Designing an antibody Fv against an Enterobacteriaceae recombinase family protein

Target sequence: MGTFGYVRVSSKDQKESRQIEALETLVDEILIDKASGKNADRPALKELMSKVRSGDTVRVKSVDRLARNTRDLLGILDELTTKGVRVEFIDNHMTFDDSPTSKFITTML

Starting Fv, numbered sequentially along each chain: VH: EVQLQQSGPELVKPGASVKISCKASGYTYTNYSMHWVKQSHGKSLEWVGYTYPVVDFAGYNQKFKSKATLTLDNSSRTAYMELRSLTSEDSAVYYCVRAERNYREKHRFYWGQGTTLTVSS VL: DIKMTQSPSSMYASLGERVTITCKASQGIGNGLSWFQQKPGKSPKTLIYRASNLEDGVPSRFSGSGSGQDYSLTISSLEYEDMGIYYCLQHKYLPYTFGAGTKLELK

The two are predicted to dock like this:
Amino acid sequence: MGTFGYVRVSSKDQKESRQIEALETLVDEILIDKASGKNADRPALKELMSKVRSGDTVRVKSVDRLARNTRDLLGILDELTTKGVRVEFIDNHMTFDDSPTSKFITTML
Amino acid sequence: EVQLQQSGPELVKPGASVKISCKASGYTYTNYSMHWVKQSHGKSLEWVGYTYPVVDFAGYNQKFKSKATLTLDNSSRTAYMELRSLTSEDSAVYYCVRAERNYREKHRFYWGQGTTLTVSS
Amino acid sequence: DIKMTQSPSSMYASLGERVTITCKASQGIGNGLSWFQQKPGKSPKTLIYRASNLEDGVPSRFSGSGSGQDYSLTISSLEYEDMGIYYCLQHKYLPYTFGAGTKLELK
């Protein structure tokens, strides 16, 4: 069972540097996307989604680092939790999994 | 296949600065970090810090935070370590190390050939 | 910082002997430990990753074991080419820290 970190950054700054340092100690592997230009590709997120398996955990600093809007968030969470992957948002103090309680909360969003 | 080529040996005077380069070749797209390691007296290894080339991030061992500055030039695929206010205690071999962490596959480390720094009055 | 206590600092061994080098971490590091070999005049080379996994091209006489805080590198039957300095590295927590090294010499 593995713990994977996801980071999305727009530029180098002190807040994002401290995020990477903190997240690095909380995960077995960290995957990083750079938001640049008009091409909003997220190759690291795509790799993460394809490589995680049941029993793995994904850790992200905050919801807005994983998803740009509620629809995107729900799609990503549904895919991960259906695979049996636990998703943790550190700053939001939120955790999502395939439990009935978590699925109910996801549906309410 | 990944090769790291470091700049040549440096002989410098105390108080000066030096900038050591590490150029990557054999490029493949992967999410990786570039680390710097100091080897003193041919044995003692110390981790200096690291960068994430994708995002121009740099993180430091607190011991080296006032001594080293880690930068990179993505266009030339070259990482740099600048050492300042040099003393004889900075005389060492310095390595760049590319770390490719993959939880399900191999955790690979690719080492540069080393750069010898001699600080002499 | 996590202290890596590597033992012994140096040793002499005969060809064909079983050699064991140990590293103890000051706190738990899980599988975030690697073993490296450095031959004279060369860069370090990975032997073992994630505590117990043999790197490609490394002879099967090398093995790694351990978890939590206590780790070992074993050479089942020492060969002439195994002389050099051996290091452990913990890379679970920042800053990464190395063991002090074990110089392995023939008797």

All structures and binding outcomes here are computed predictions, not measurements.

1. Problem: Heavy-chain D56 in CDR-H2 rests against target K12. Is predicted binding worse or better with D to E at position 56? Solution: Better. The longer acid makes no steady target contact, so the contacts leave the gain unexplained. This variant becomes the incumbent.

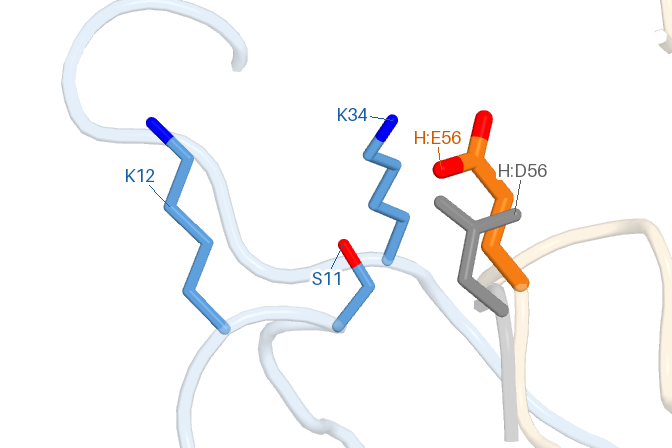
Heavy-chain D to E at position 56 near target S11, K12 and K34, with the old side chain gray, the new orange and the target blue. These views use one predicted model apiece and draw its polar contacts as dashes; the discussion ignores those that don't recur across predictions.

2. Problem: Heavy-chain Y52 in CDR-H2 packs against target I20, E24, I30 and I32 and hydrogen-bonds to E24. True or false: with Y to I at position 52, predicted binding falls below the incumbent's. Solution: True, far below. Isoleucine reaches only I20 and I32. This site probably needs both tyrosine's ring, for the hydrophobic patch, and its hydroxyl, for the acid alongside.

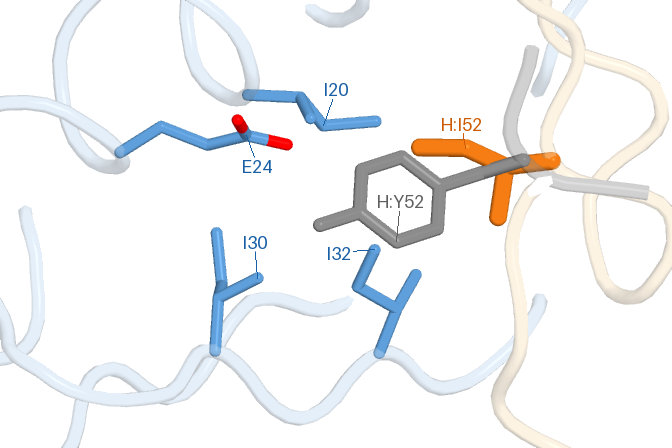
Heavy-chain Y to I at position 52, with target I20, E24, I30 and I32.

3. Problem: Light-chain Y93 in CDR-L3 grazes target T25. If we introduce Y to R there, plus Y to W at heavy-chain position 52, should we expect improvement? Solution: No, expect a steep decline. R93 forms a salt bridge with target D28, but W52 loses target E24 and I30, and heavy-chain R101 loses its E24 salt bridge. The larger ring may fit poorly.

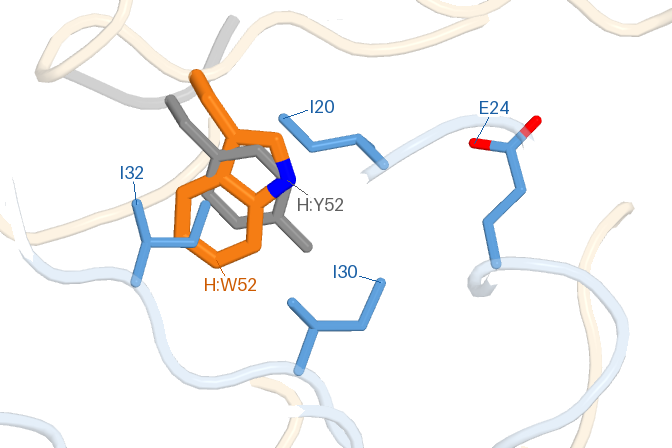
Heavy-chain Y to W at position 52, with target I20, E24, I30 and I32.

4. Problem: In CDR-H3, heavy-chain N102 skims target E29 and K51, while Y103 lies against target M1, G2, F4 and D28, hydrogen-bonding to M1's backbone. Is N to R at position 102 with Y to F at 103 a predicted improvement or regression? Solution: An improvement, and the new incumbent. R102 forms salt bridges with target E29 and E47, despite nearby K51. F103 keeps the packing and a backbone hydrogen bond to E29, suggesting the hydroxyl is dispensable. Either change could be responsible.

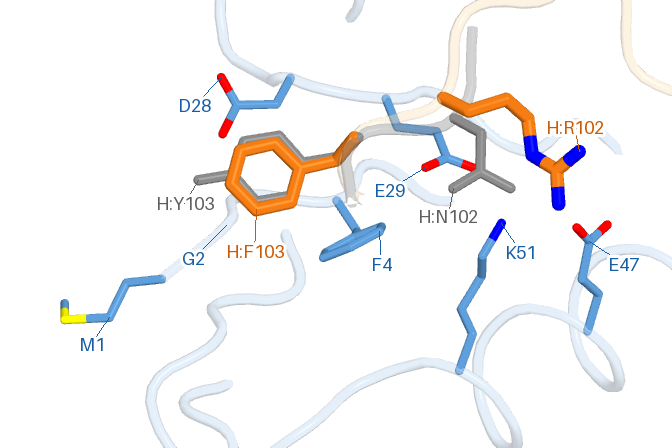
Heavy-chain N to R at position 102 and Y to F at 103, with target F4, E29, E47 and K51.

5. Problem: Light-chain N31 in CDR-L1 brushes target D28. Is predicted binding worse or better with N to D there and Y to L at heavy-chain position 52? Solution: Much worse. D31 has no steady contact, and L52 retains only target I20. Losing tyrosine's packing and hydrogen bond is the likely cost.

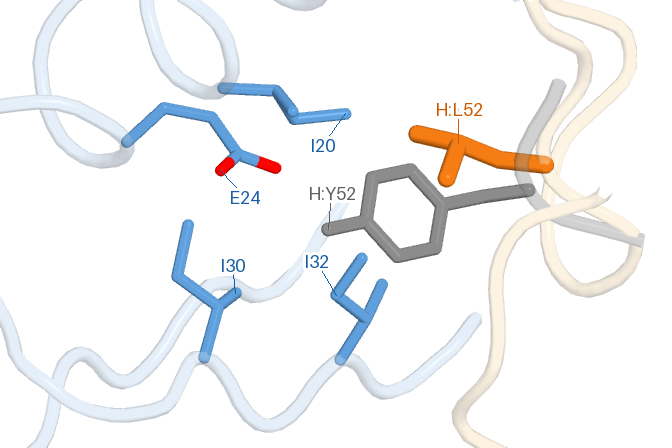
Heavy-chain Y to L at position 52, with target I20, E24, I30 and I32.

6. Problem: Heavy-chain R101 pairs with target E24 and hydrogen-bonds to the backbone of E24, V27 and D28. True or false: with R to S at position 101 and Y to Q at heavy-chain 52, predicted binding trails the incumbent's. Solution: True, by far. No reliable bound structure emerges, plausibly because two partners of E24 go together.

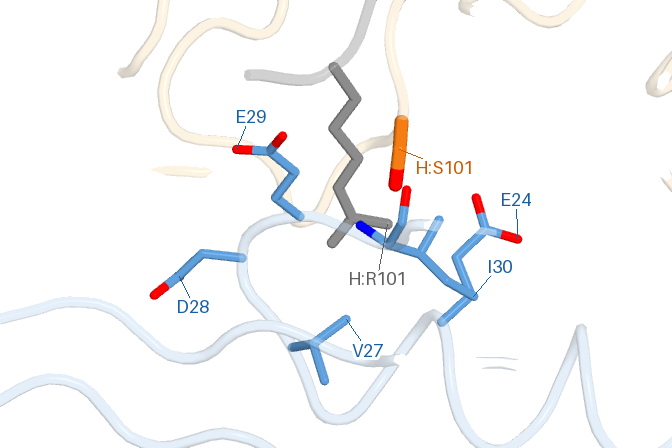
Heavy-chain R to S at position 101, overlaid on the earlier pose, with target E24, V27 and D28.

7. Problem: Heavy-chain R102 pairs with target E29 and E47, and R104 with target D56. Should we expect improvement from heavy-chain Y to R at position 52, R to T at 102 and R to H at 104? Solution: No, expect a large decline. The complex cannot be modelled confidently. Threonine and histidine probably cannot sustain those salt bridges, though losing Y52 may suffice.

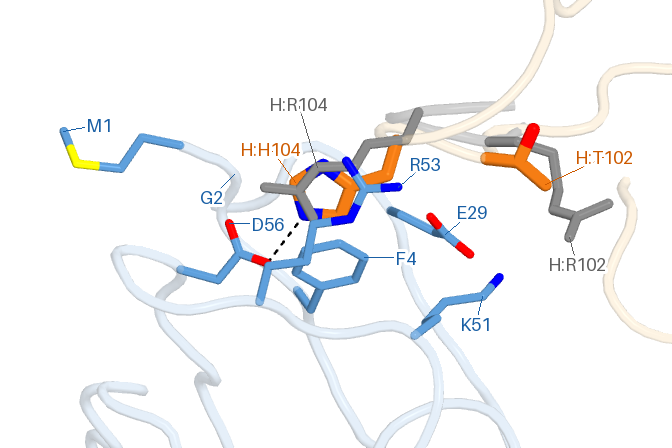
Heavy-chain R to T at position 102 and R to H at 104, with target E29, R53 and D56.

8. Problem: Light-chain Y96, like heavy-chain Y52, hydrogen-bonds to target E24; heavy-chain E100 has no steady contact. Is light-chain Y to M at position 96, with heavy-chain Y to R at 52 and E to D at 100, a predicted improvement or regression? Solution: A large regression. R52 forms a salt bridge with E24, while M96 and D100 hold no contact. That bridge apparently cannot make up for both tyrosines.

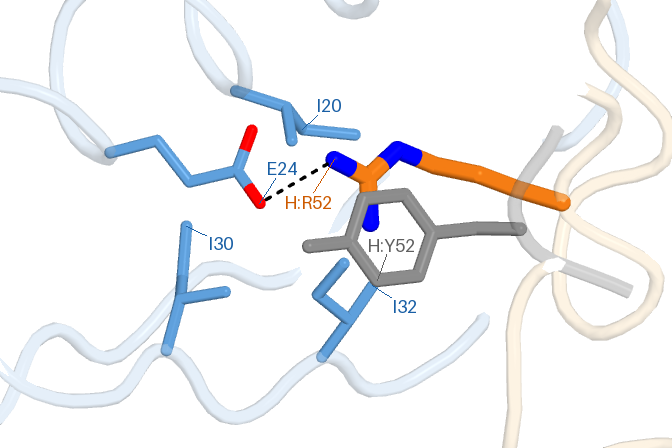
Heavy-chain Y to R at position 52, with target I20, E24, I30 and I32.

9. Problem: Heavy-chain E56 grazes target K12, R102 pairs with target E29 and E47, and E105 with target K51. Is predicted binding worse or better with E to G at position 56, R to Y at 102 and E to Q at 105? Solution: Far worse, with no dependable pose. Lost charge pairing or a more flexible CDR-H2 could contribute.

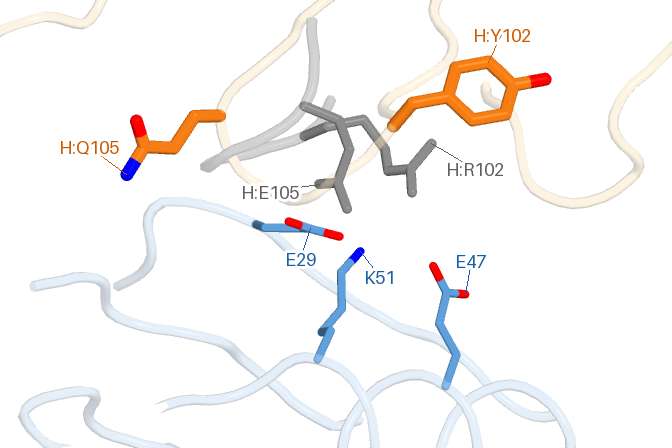
Heavy-chain R to Y at position 102 and E to Q at 105, overlaid on the earlier pose, with target E29, E47 and K51.

10. Problem: Heavy-chain N31 in CDR-H1 touches target L31, and light-chain L94 in CDR-L3 touches target E21. True or false: N to R at position 31 with L to Y at 94 lowers predicted binding. Solution: True. Y94 hydrogen-bonds to target E24 and R31 pairs with target E47, but heavy-chain Y29 loses its hold on E47. The arginine may merely displace an existing partner.

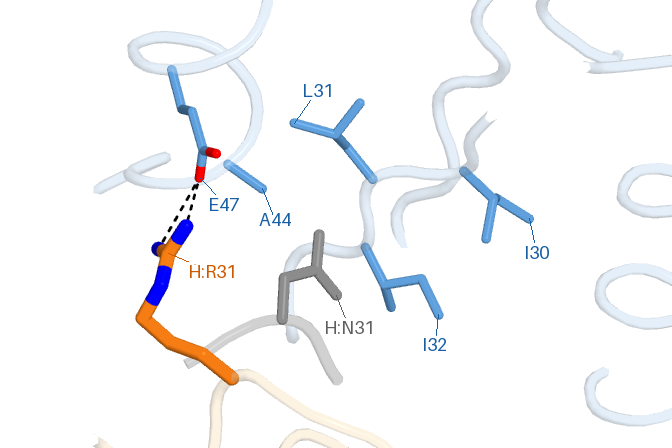
Heavy-chain N to R at position 31, with target L31, I32 and E47.

11. Problem: Heavy-chain Y50 in CDR-H2 packs against and hydrogen-bonds to target E24. If we introduce Y to L at position 50, should we expect improvement? Solution: No, expect a decline. Leucine scarcely reaches E24, and light-chain Y96 also loses its bond there. Tyrosine's reach and hydroxyl seem to support this polar network.

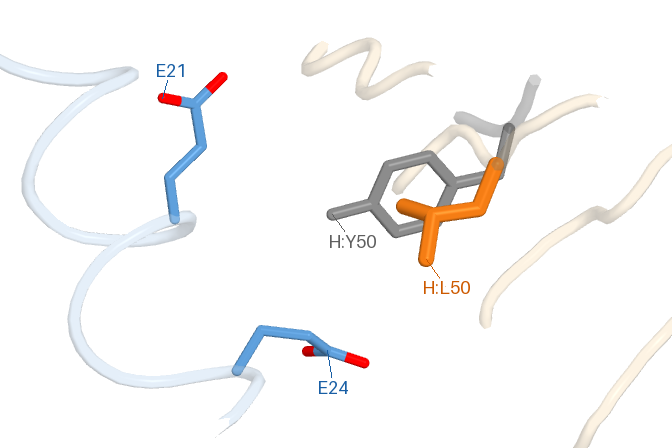
Heavy-chain Y to L at position 50, with target E21 and E24.

12. Problem: Heavy-chain Y50 and light-chain L94 meet target E24 and E21, respectively. Is Y to F at position 50 with L to A at 94 a predicted improvement or regression? Solution: A large regression. Neither replacement keeps steady contact. The missing hydroxyl and the shortened side chain may both weaken the grip on this helix.

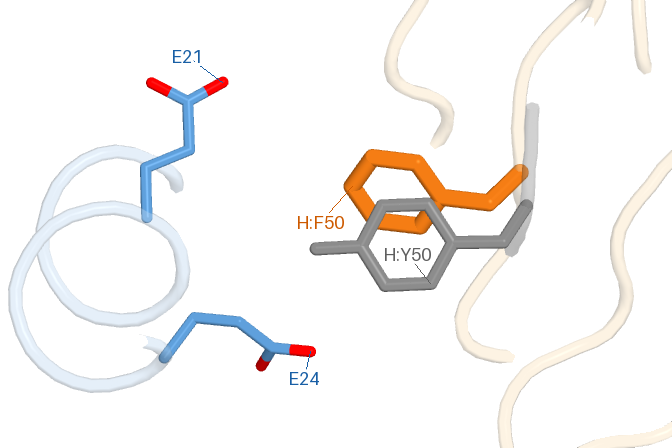
Heavy-chain Y to F at position 50, with target E21 and E24.

13. Problem: Heavy-chain V55 nestles against target V9, I32 and K34; light-chain K92 and Y93 lie by target T25. Is predicted binding worse or better with V to E at position 55, K to V at 92 and Y to F at 93? Solution: Much worse, and the placement is uncertain. Charge against hydrophobic strand residues is a plausible cause, though the light-chain changes may contribute.

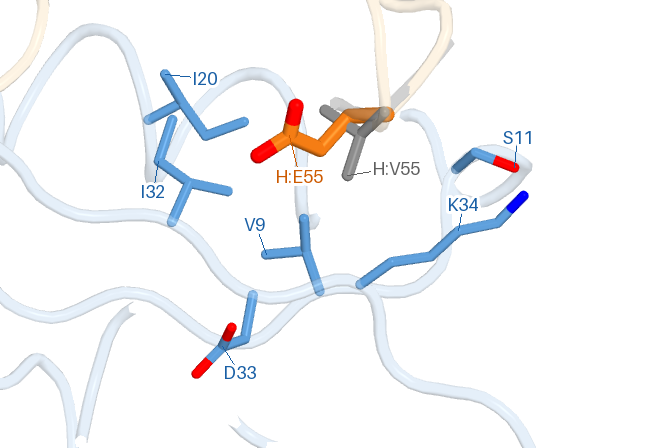
Heavy-chain V to E at position 55, overlaid on the earlier pose, with target V9, I32 and K34.

14. Problem: Heavy-chain Y52 meets target E24, R102 meets E29 and E47, and F103 covers the target's N-terminus. True or false: Y to R at position 52, R to S at 102 and F to W at 103 reduce predicted binding. Solution: True, sharply. W103 preserves its contacts, but S102 forms no salt bridges and R52, though paired with E24, packs only against target I32. Those losses probably dominate.

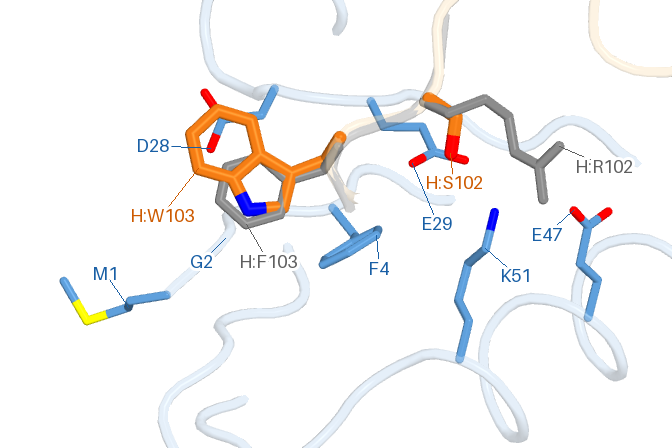
Heavy-chain R to S at position 102 and F to W at 103, with target M1, F4, E29 and E47.

15. Problem: Heavy-chain V54 touches target I32, heavy-chain F57 covers target S17, I20 and E21, and light-chain L94 touches E21. Should we expect improvement from V to I at position 54, F to W at 57 and L to Q at 94? Solution: No, expect a decline. I54 keeps I32, W57 loses I20, and Q94 trades E21 packing for a hydrogen bond to target E24. Poorer helix packing may be responsible.

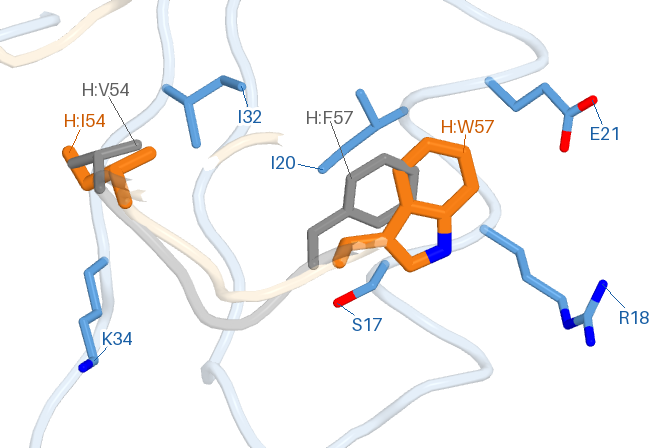
Heavy-chain V to I at position 54 and F to W at 57, with target S17, I20, E21 and I32.

16. Problem: Heavy-chain Y50 bonds to target E24, R102 to E29 and E47, and R104 to D56. Is Y to K at position 50, with R to A at 102 and R to I at 104, a predicted improvement or regression? Solution: A severe regression, without a credible pose. Nonpolar replacements cannot pair with acids, which probably compounds the loss of Y50.

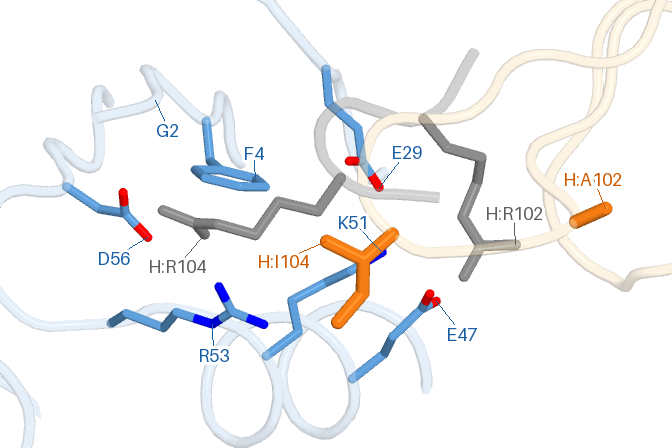
Heavy-chain R to A at position 102 and R to I at 104, overlaid on the earlier pose, with target E29, E47 and D56.

17. Problem: Heavy-chain N31 touches target L31, and V55 touches target V9, I32 and K34. Is predicted binding worse or better with N to D at position 31 and V to R at 55? Solution: Far worse; no trustworthy complex results. Both charges tried at 55 accompany large declines, hinting at a nonpolar preference, though neither is tested alone.

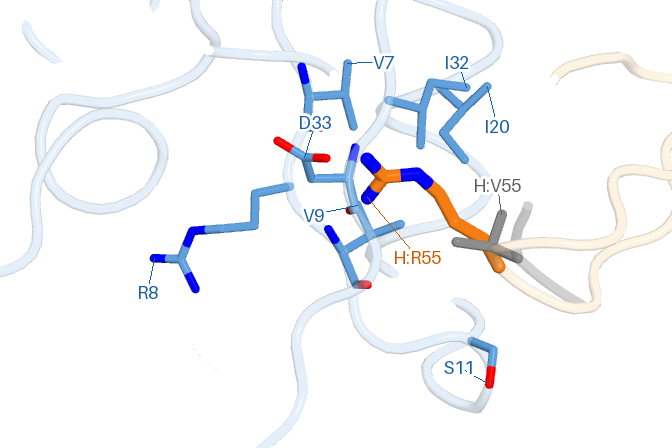
Heavy-chain V to R at position 55, overlaid on the earlier pose, with target V9, S11 and I32.

18. Problem: Heavy-chain A99 has no steady contact, heavy-chain E105 pairs with target K51 near target E29, and light-chain L94 touches target E21. True or false: A to Y at position 99, E to R at 105 and L to K at 94 weaken predicted binding. Solution: False; it improves, and this variant becomes the incumbent. Y99 and R105 make no steady contact. K94 keeps E21 and adds a salt bridge to target E24, while heavy-chain Y50 shifts to E21. Lysine plausibly suits this acidic helix, but no change is isolated.

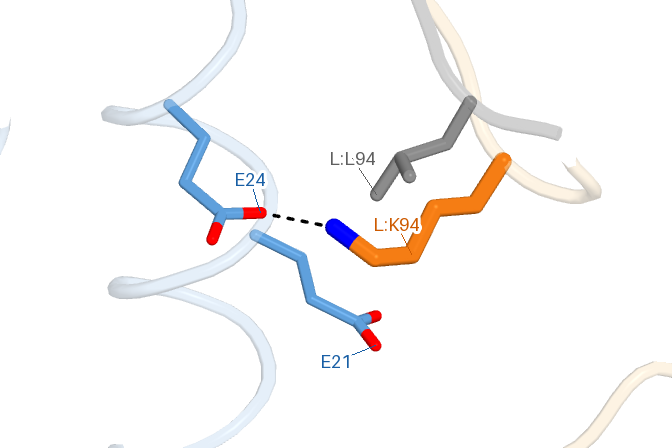
Light-chain L to K at position 94, with target E21 and E24.

The best design carries the changes from variants 1, 4 and 18. It has a confidently modelled interface and is predicted to bind far better than the start.

Final Fv: VH: EVQLQQSGPELVKPGASVKISCKASGYTYTNYSMHWVKQSHGKSLEWVGYTYPVVEFAGYNQKFKSKATLTLDNSSRTAYMELRSLTSEDSAVYYCVRYERRFRRKHRFYWGQGTTLTVSS VL: DIKMTQSPSSMYASLGERVTITCKASQGIGNGLSWFQQKPGKSPKTLIYRASNLEDGVPSRFSGSGSGQDYSLTISSLEYEDMGIYYCLQHKYKPYTFGAGTKLELK

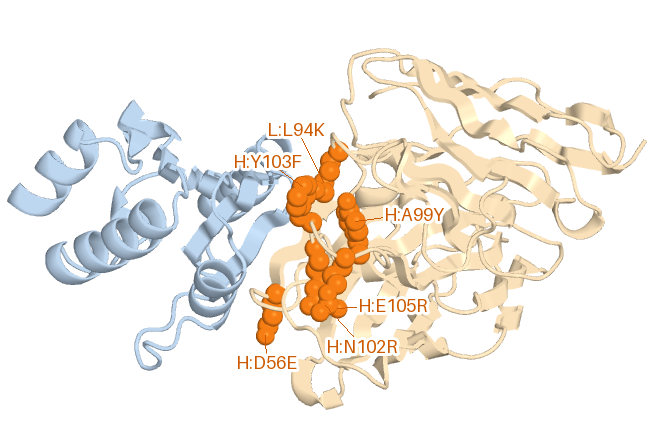
The final complex, with the target pale blue, the binder pale orange and side chains changed from the start as orange spheres.

The predictions favor surrounding target E21 and E24 with hydrogen-bond donors and positive charge: heavy-chain Y50, Y52 and R101, and light-chain K94. Evidence is strongest for tyrosine at 52, which also covers target I20 and I32, and next for tyrosine at 50. Elsewhere on the heavy chain, they favor compact nonpolar residues at 54 and 55 against the target's strands, an aromatic at 103 over target M1, G2 and F4, and arginine at 104 for target D56. Heavy-chain R102 is retained, although its salt bridges are absent from the final model.

The predictions argue against replacing either tyrosine and, less directly, against charging heavy-chain position 55 or stripping the CDR-H3 arginines. A new salt bridge offers no assurance when existing packing and hydrogen bonds are lost with it.